The target is a thermonuclease family protein from Campylobacter.

Target sequence: MIDGDTLDILSVRGQERVRIYGIDAPELGQEFGLQSKTYLQQLVLNQKLTIFYKDKDRYDRIVARITRREEDVGKRLVSEGYAWAYWAKNYELEQMKAKEQKKGLWRAKNPKEPSKWRKANR

Starting nanobody, numbered sequentially along the chain: QVQLQESGGGLVQPGGSLRLSCAASGFTLSSYNVGWFRQAPGKEREFVAASIRSRGTTNYADSVKGRFTISTDNAKNTVYLQMNSLNSGDTAVYYCAAWEPRPLRGGPLVISNYWGQGTQVTVSS

In silico complex, binder last:
Amino acid sequence: MIDGDTLDILSVRGQERVRIYGIDAPELGQEFGLQSKTYLQQLVLNQKLTIFYKDKDRYDRIVARITRREEDVGKRLVSEGYAWAYWAKNYELEQMKAKEQKKGLWRAKNPKEPSKWRKANR
Amino acid sequence: QVQLQESGGGLVQPGGSLRLSCAASGFTLSSYNVGWFRQAPGKEREFVAASIRSRGTTNYADSVKGRFTISTDNAKNTVYLQMNSLNSGDTAVYYCAAWEPRPLRGGPLVISNYWGQGTQVTVSS
Repeated sequence: MIDGDTLDILSVRGQERVRIYGIDAPELGQEFGLQSKTYLQQLVLNQKLTIFYKDKDRYDRIVARITRREEDVGKRLVSEGYAWAYWAKNYELEQMKAKEQKKGLWRAKNPKEPSKWRKANR
Repeated sequence: QVQLQESGGGLVQPGGSLRLSCAASGFTLSSYNVGWFRQAPGKEREFVAASIRSRGTTNYADSVKGRFTISTDNAKNTVYLQMNSLNSGDTAVYYCAAWEPRPLRGGPLVISNYWGQGTQVTVSS
């Protein structure tokens, strides 16, 4: 299953869930959530990916930086307005540029942070 | 230009049987773990069956054990799913998948996961 910042992979250990480090995408029920999921799916489906392990979260997901053809997937998502920069600091410039250019989710007048949306929609 | 192509889906009566095929091109299927997944309307994709090359074993979801059998024909570069005693709970789009059997040798994990486009199986009276 894929949403805008999480994908399932098949490894030697079976099916594993990977959360992309440093970003936070709109939830599937949130405005732009389906678009974020679709963009990630188009970017990574049937592609060779390199996964740089960072941690495991409390939901037993692998937290990782991911590249495709040496391009940082998280960076691409933030740069094109399909996810917010989150905690990583590495993507703050990319988010600022995406906001200025009104890319993707930044076309909305007051886009809501996914974390705030999650709290409001528990 | 790697491709997996499923076939063999269709309409079948409860209690009936169906065999799905998944032909691989652009890579040698016997070098990969292979498996079947399915997605019913409104549900997440779920595991059905896998043939694990590194251990020479097969695994099945509990809901299909004893009814479904995964097999391969290396000469035809094809994996099959034999589905017997079908019921309405088996209605779904069935996807085949292939993934690399080798563990990463220290450093980042490199993943190649290949999926087919799916074939519809419908079990109805």

All structures are computed models, and the binding outcomes drawn from them are predictions rather than measurements.

## Round 1: N113->Y

The predicted effect of N113->Y on binding is detrimental. In the starting nanobody, CDR3 residue N113 lies against target L10 and hydrogen bonds to its backbone. The tyrosine variant cannot be placed reliably on the target, suggesting that the ring is a poor replacement for a compact amide. The starting design remains the parent sequence.

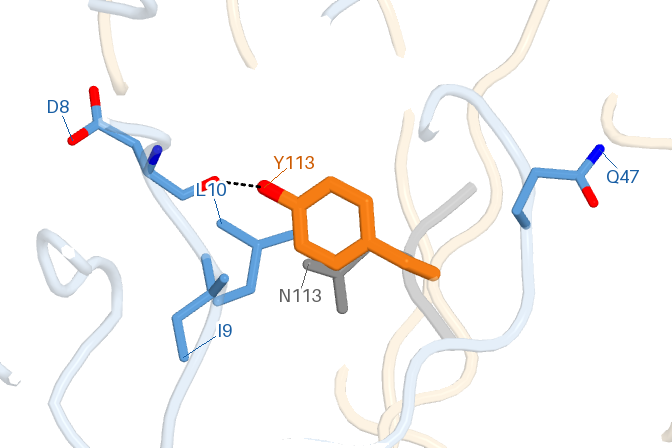
N113->Y near target D8, I9, L10 and Q47, with the old side chain in gray, the new one in orange and target residues in blue. Dashes in these pictures mark polar contacts in a single prediction; the discussion ignores those that don't recur across predictions.

## Round 2: V110->P/S112->R/Y114->H

Consider V110->P/S112->R/Y114->H, which is predicted to worsen binding. In the parent's CDR3, V110 rests on target K48, S112 grazes the same lysine, and Y114 contacts target N46. The variant's placement is uncertain. Proline may distort the loop and arginine may repel the lysine, but no single substitution can be blamed. None is kept.

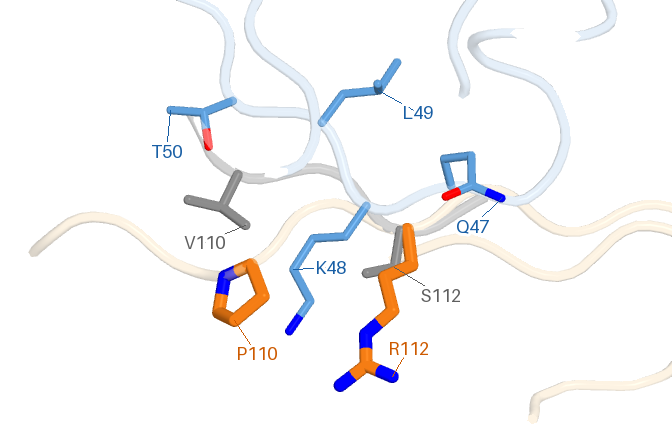
V110->P and S112->R, overlaid on the parent's pose beside target Q47, K48, L49 and T50.

## Round 3: S112->G

The modeled effect of S112->G on binding is negative. Binder S112 has only marginal contact with target K48, yet the glycine variant has no well-defined binding mode. That contact hardly explains the result, although glycine may make the loop too flexible. Serine stays.

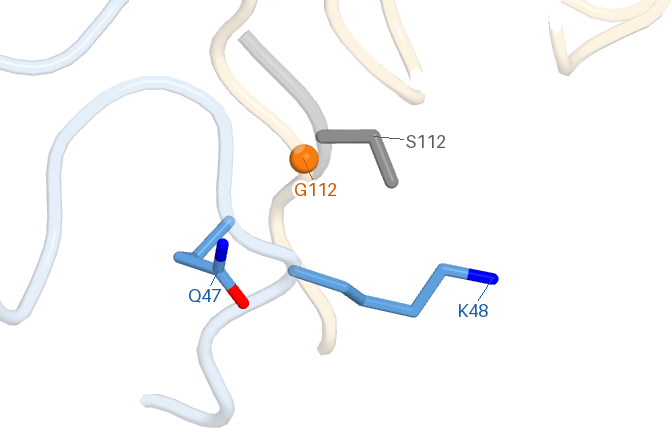
S112->G near target Q47 and K48.

## Round 4: Y114->R

The effect of Y114->R on binding is predicted to be unfavorable. Binder Y114 sits against N46 in a target loop, and with arginine the modeled complex becomes unreliable. A flat aromatic ring may suit this surface better than a flexible, charged chain. The parent sequence is unchanged.

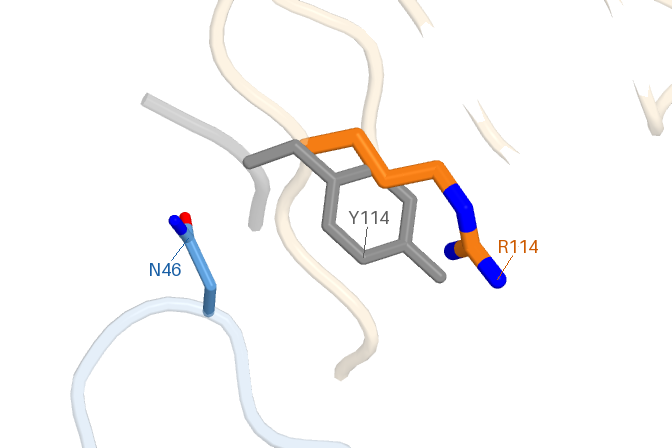
Y114->R beside target N46.

## Round 5: P103->A/I111->R/Y114->N

Consider P103->A/I111->R/Y114->N, which is expected to weaken binding. In the parent's CDR3, P103 skims target V12 and Y114 meets target N46, while I111 nestles against target I9 and I51 and pairs its backbone with target L49. The variant finds no dependable position. A charge among those hydrophobic side chains is plausibly costly, but its effect is not isolated. The set is discarded.

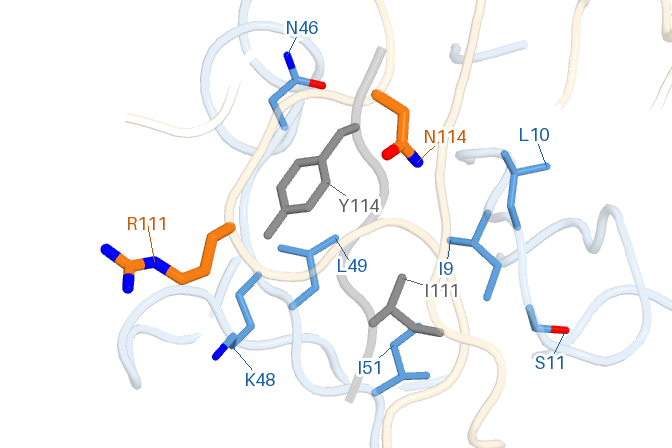
I111->R and Y114->N, overlaid on the parent's pose near target I9, N46, L49 and I51.

## Round 6: P101->G

The computed effect of P101->G on binding is positive. Both proline and glycine at this CDR3 position make only glancing contact with target V12, so the contacts do not explain the gain. Removing the proline ring may relieve a constraint on the backbone. G101 enters the parent sequence.

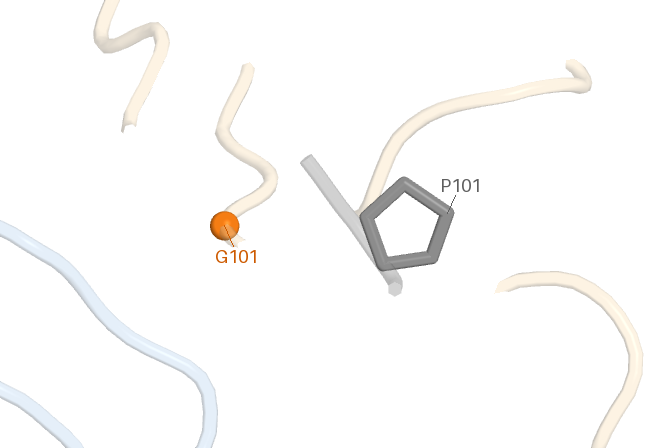
P101->G, with the old binder overlaid on the new pose and no target residue close enough to be drawn.

## Round 7: G101->Q

The predicted effect of G101->Q on binding is favorable. Where glycine only brushes target V12, glutamine lies against target S11 and V12 and hydrogen bonds to the V12 backbone. A long polar side chain can reach backbone groups exposed by this target loop. That appears to outweigh the contacts lost between binder P108 and target T50 and between binder I111 and target L49. Q101 is carried forward.

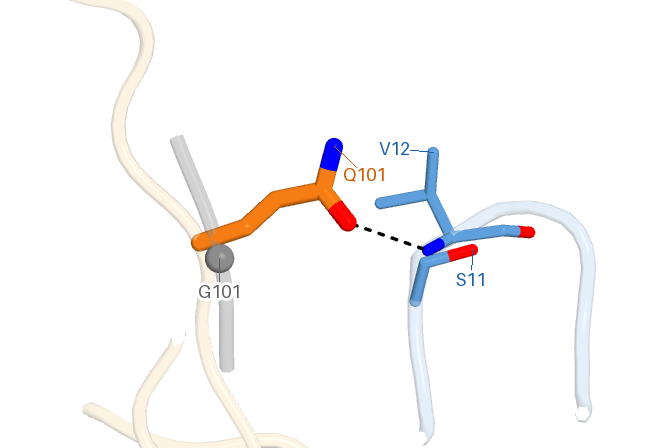
G101->Q beside target S11 and V12.

## Round 8: L109->R

Consider L109->R, which is predicted to leave binding about the same. Either residue at this CDR3 position forms a backbone hydrogen bond with target I51, an interaction that needs no particular side chain. Binder Q101 leaves target V12 and bonds to the backbone of target L10 instead, apparently an even exchange. The parent sequence keeps L109.

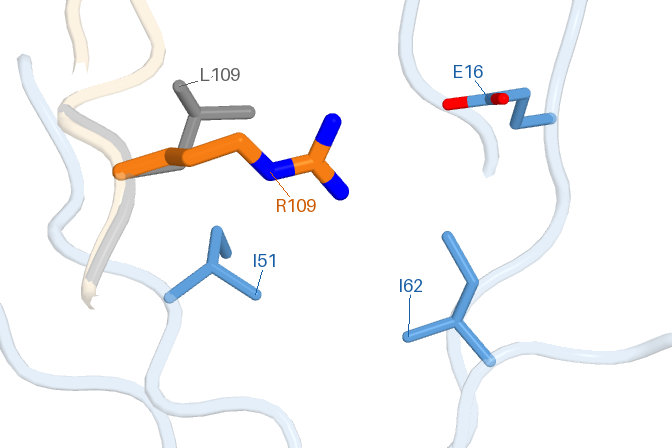
L109->R near target E16, I51 and I62.

## Round 9: P108->D/L109->R/I111->V

The modeled effect of P108->D/L109->R/I111->V on binding is positive. Binder D108 retains proline's contact with target F52 and adds a hydrogen bond to the backbone of target Y53. R109 keeps its backbone pairing with target I51, now also leans on that residue, and forms a salt bridge with target E16. The smaller V111 preserves the contact with target I9 and the backbone bond to target L49, and also reaches I51.

Elsewhere, binder I52 in CDR2 meets target V12, while binder Q101 gives up V12 for hydrogen bonds to target E16 and the L10 backbone. Because L109->R alone is neutral and forms no salt bridge, the gain appears to need one or both of the other substitutions. All three join the parent sequence.

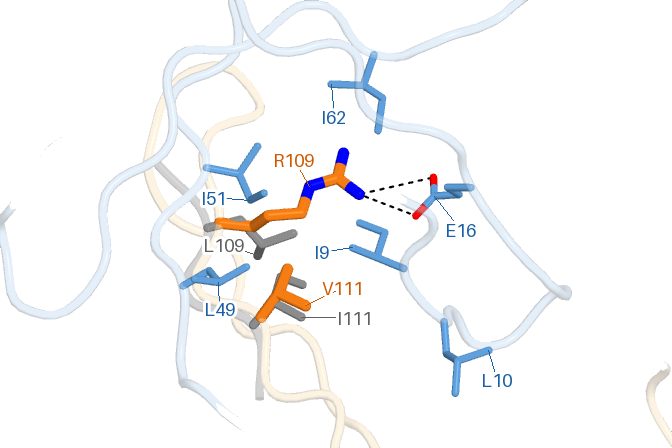
I111->V and L109->R among target I9, E16, L49 and I51.

## Round 10: N33->D/D108->S/V111->F

The predicted effect of N33->D/D108->S/V111->F on binding is strongly detrimental. Binder position 33, in CDR1, loses its faint contact with target V12. S108 still touches target F52 but lacks the bond to the Y53 backbone, while F111 makes the same contacts as valine.

Binder Q101 also loses its bond to target E16, and binder R102 approaches the similarly charged target K48. Lost hydrogen bonds and charge repulsion may both contribute, but the cost cannot be assigned to one substitution. The parent sequence stands.

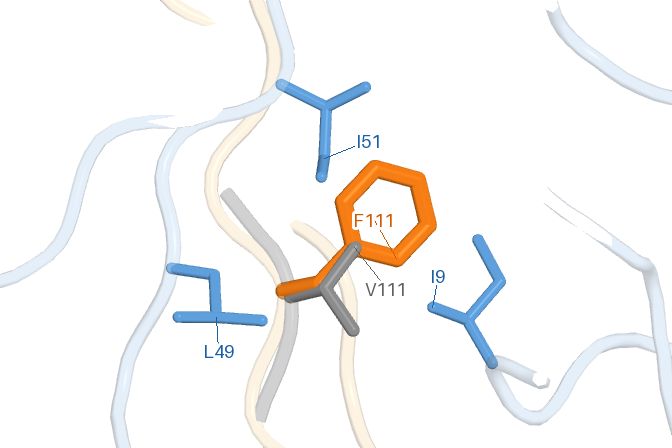
V111->F beside target I9, L49 and I51.

## Round 11: D108->E

Consider D108->E, which is expected to worsen binding. Glutamate touches target T50 as well as F52 but loses the hydrogen bond to the Y53 backbone, and binder R109 no longer rests on target I51. Since the charge is unchanged, the shorter reach of aspartate probably fits this site better. D108 is retained.

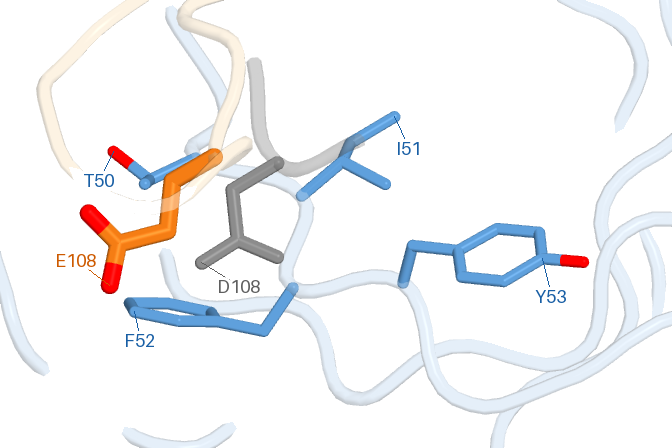
D108->E beside target T50, I51, F52 and Y53.

## Round 12: G107->N

The computed effect of G107->N on binding is neutral. Asparagine at this CDR3 position settles against target Y53, which glycine scarcely reaches. The added contact brings no clear benefit, perhaps because it lies at the edge of the interface. The parent sequence keeps G107.

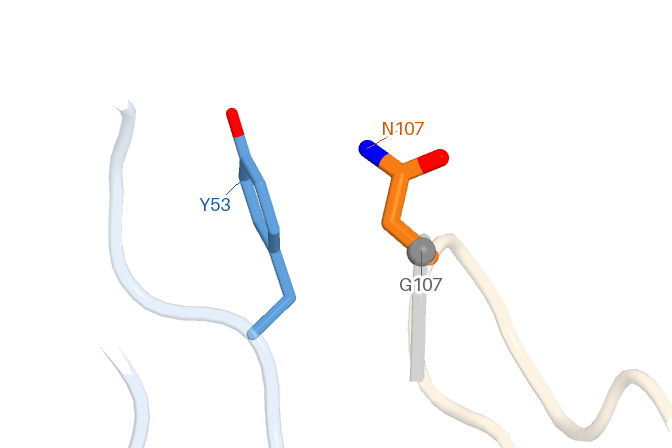
G107->N beside target Y53.

## Round 13: Y114->D

The effect of Y114->D on binding is predicted to be highly unfavorable. The substitution removes the binder ring that lies against target N46, and the variant cannot be positioned with confidence. With both charges faring poorly here, loss of the aromatic surface is a likely common cause. Y114 stays.

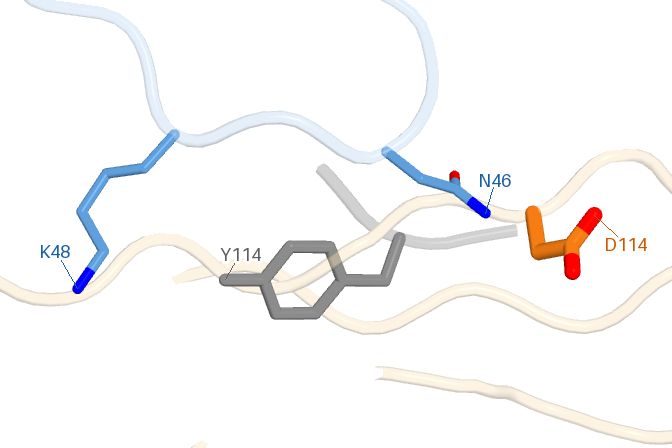
Y114->D, overlaid on the parent's pose near target N46 and K48.

## Round 14: N113->H

Consider N113->H, which is predicted to weaken binding greatly. Like asparagine, histidine contacts target I9 and L10 and hydrogen bonds to the L10 backbone, and binder V111 even gains contact with target L49. The contacts therefore do not account for the loss. Together with the tyrosine result, it suggests that a ring fits poorly here. N113 is retained.

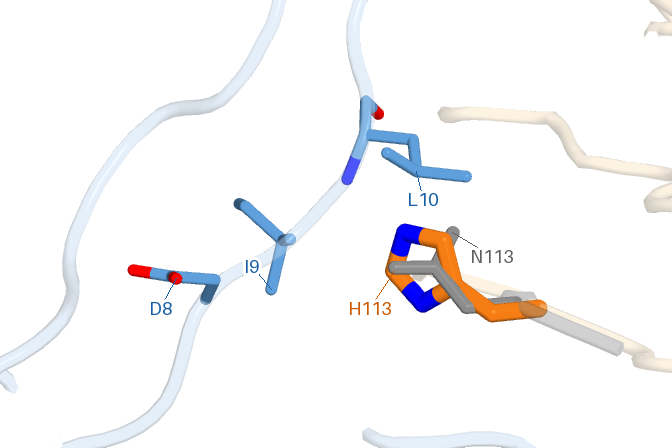
N113->H beside target D8, I9 and L10.

## Round 15: W99->S

The modeled effect of W99->S on binding is strongly negative. Binder W99, in CDR3, covers target L10 and S11 and hydrogen bonds to the S11 backbone. Serine keeps only the L10 contact, and binder Q101 loses its bond to target E16. Tryptophan probably matters because it combines a broad nonpolar face with a hydrogen bond donor. The substitution is dropped.

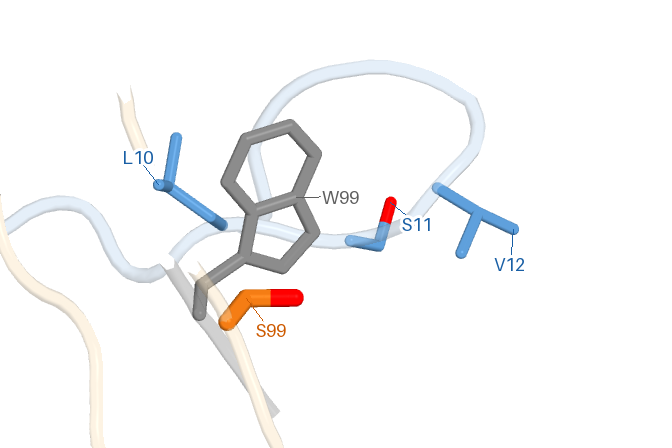
W99->S beside target L10, S11 and V12.

## Round 16: R55->M/L104->Q/Y114->L

The predicted effect of R55->M/L104->Q/Y114->L on binding is detrimental. In CDR2, M55 preserves the contact with target V12 and removes a positive charge near target R13. In CDR3, Q104 loses leucine's slight contact with target T50, while L114 still meets target N46.

Binder V111 gains contact with target L49, but binder R109 loses its packing against target I51. Any relief of repulsion seems to be outweighed. Loss of Y114 is a plausible cause, although it is not isolated here. None of the three is adopted.

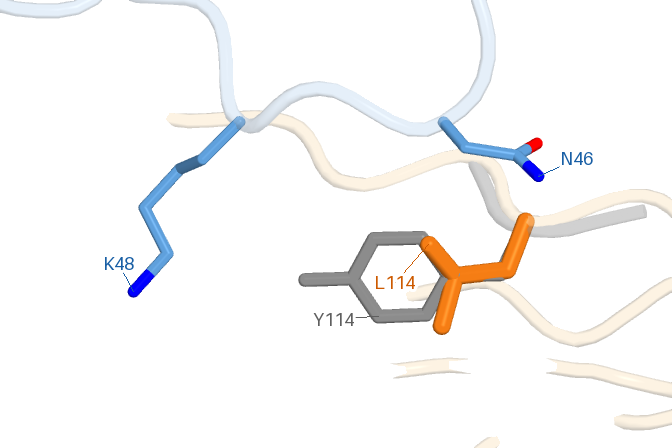
Y114->L near target N46 and K48.

## Round 17: S54->T

Consider S54->T, which is expected to leave binding essentially unchanged. Serine and threonine at this CDR2 position both only graze target V12, so the extra methyl group appears to add little. The parent sequence keeps S54.

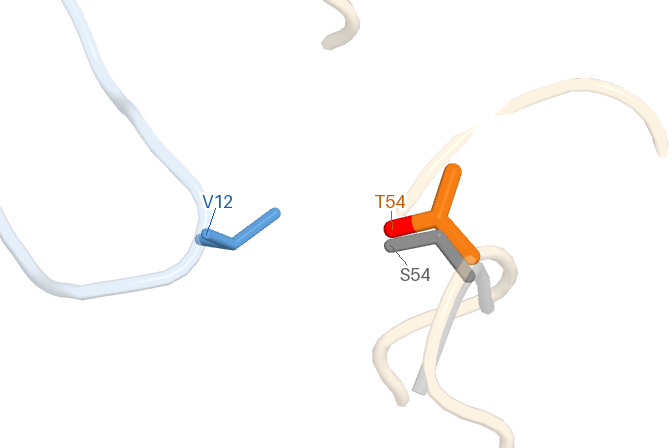
S54->T near target V12.

## Final design and target preferences

The best design is the parent sequence from round 9, which carries P101->Q/P108->D/L109->R/I111->V relative to the start. It is predicted to bind far better than the starting nanobody, and its interface is modeled with confidence.

Final sequence: QVQLQESGGGLVQPGGSLRLSCAASGFTLSSYNVGWFRQAPGKEREFVAASIRSRGTTNYADSVKGRFTISTDNAKNTVYLQMNSLNSGDTAVYYCAAWEQRPLRGGDRVVSNYWGQGTQVTVSS

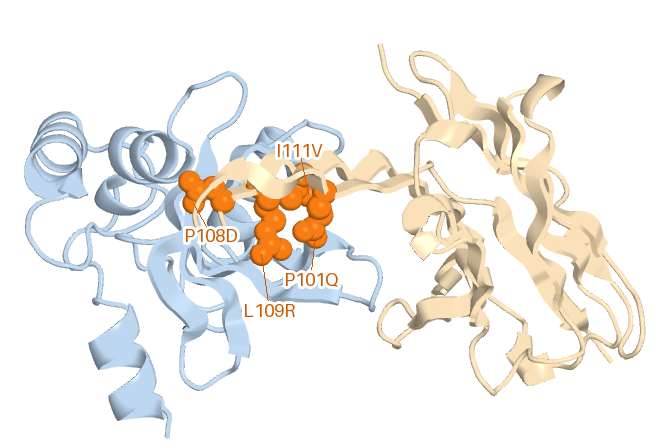
The final complex, with the target in pale blue, the binder in pale orange and side chains that differ from the start as orange spheres.

The predictions favor a CDR3 that runs along the target strand containing L49 and I51, held by backbone bonds from binder positions 111 and 109. A compact hydrophobic side chain at 111 suits target I9 and I51, and binder V110 rests on target K48. The favored polar arrangement has binder D108 bonding to the target Y53 backbone, with binder R109 and Q101 engaging target E16. Arginine at 109 brings no predicted gain alone.

Around target L10 and S11, the models favor tryptophan at binder position 99 and a small amide at 113, with framework F37 and W115 also covering L10. Binder Y114 and W115 meet target N46, and binder I52 and R55 meet target V12.

The predictions argue against rings at binder position 113, charged replacements for Y114, serine at 99, glycine at 112 and lengthening D108 to glutamate. The small additions tried at peripheral positions 54 and 107 offer no expected advantage.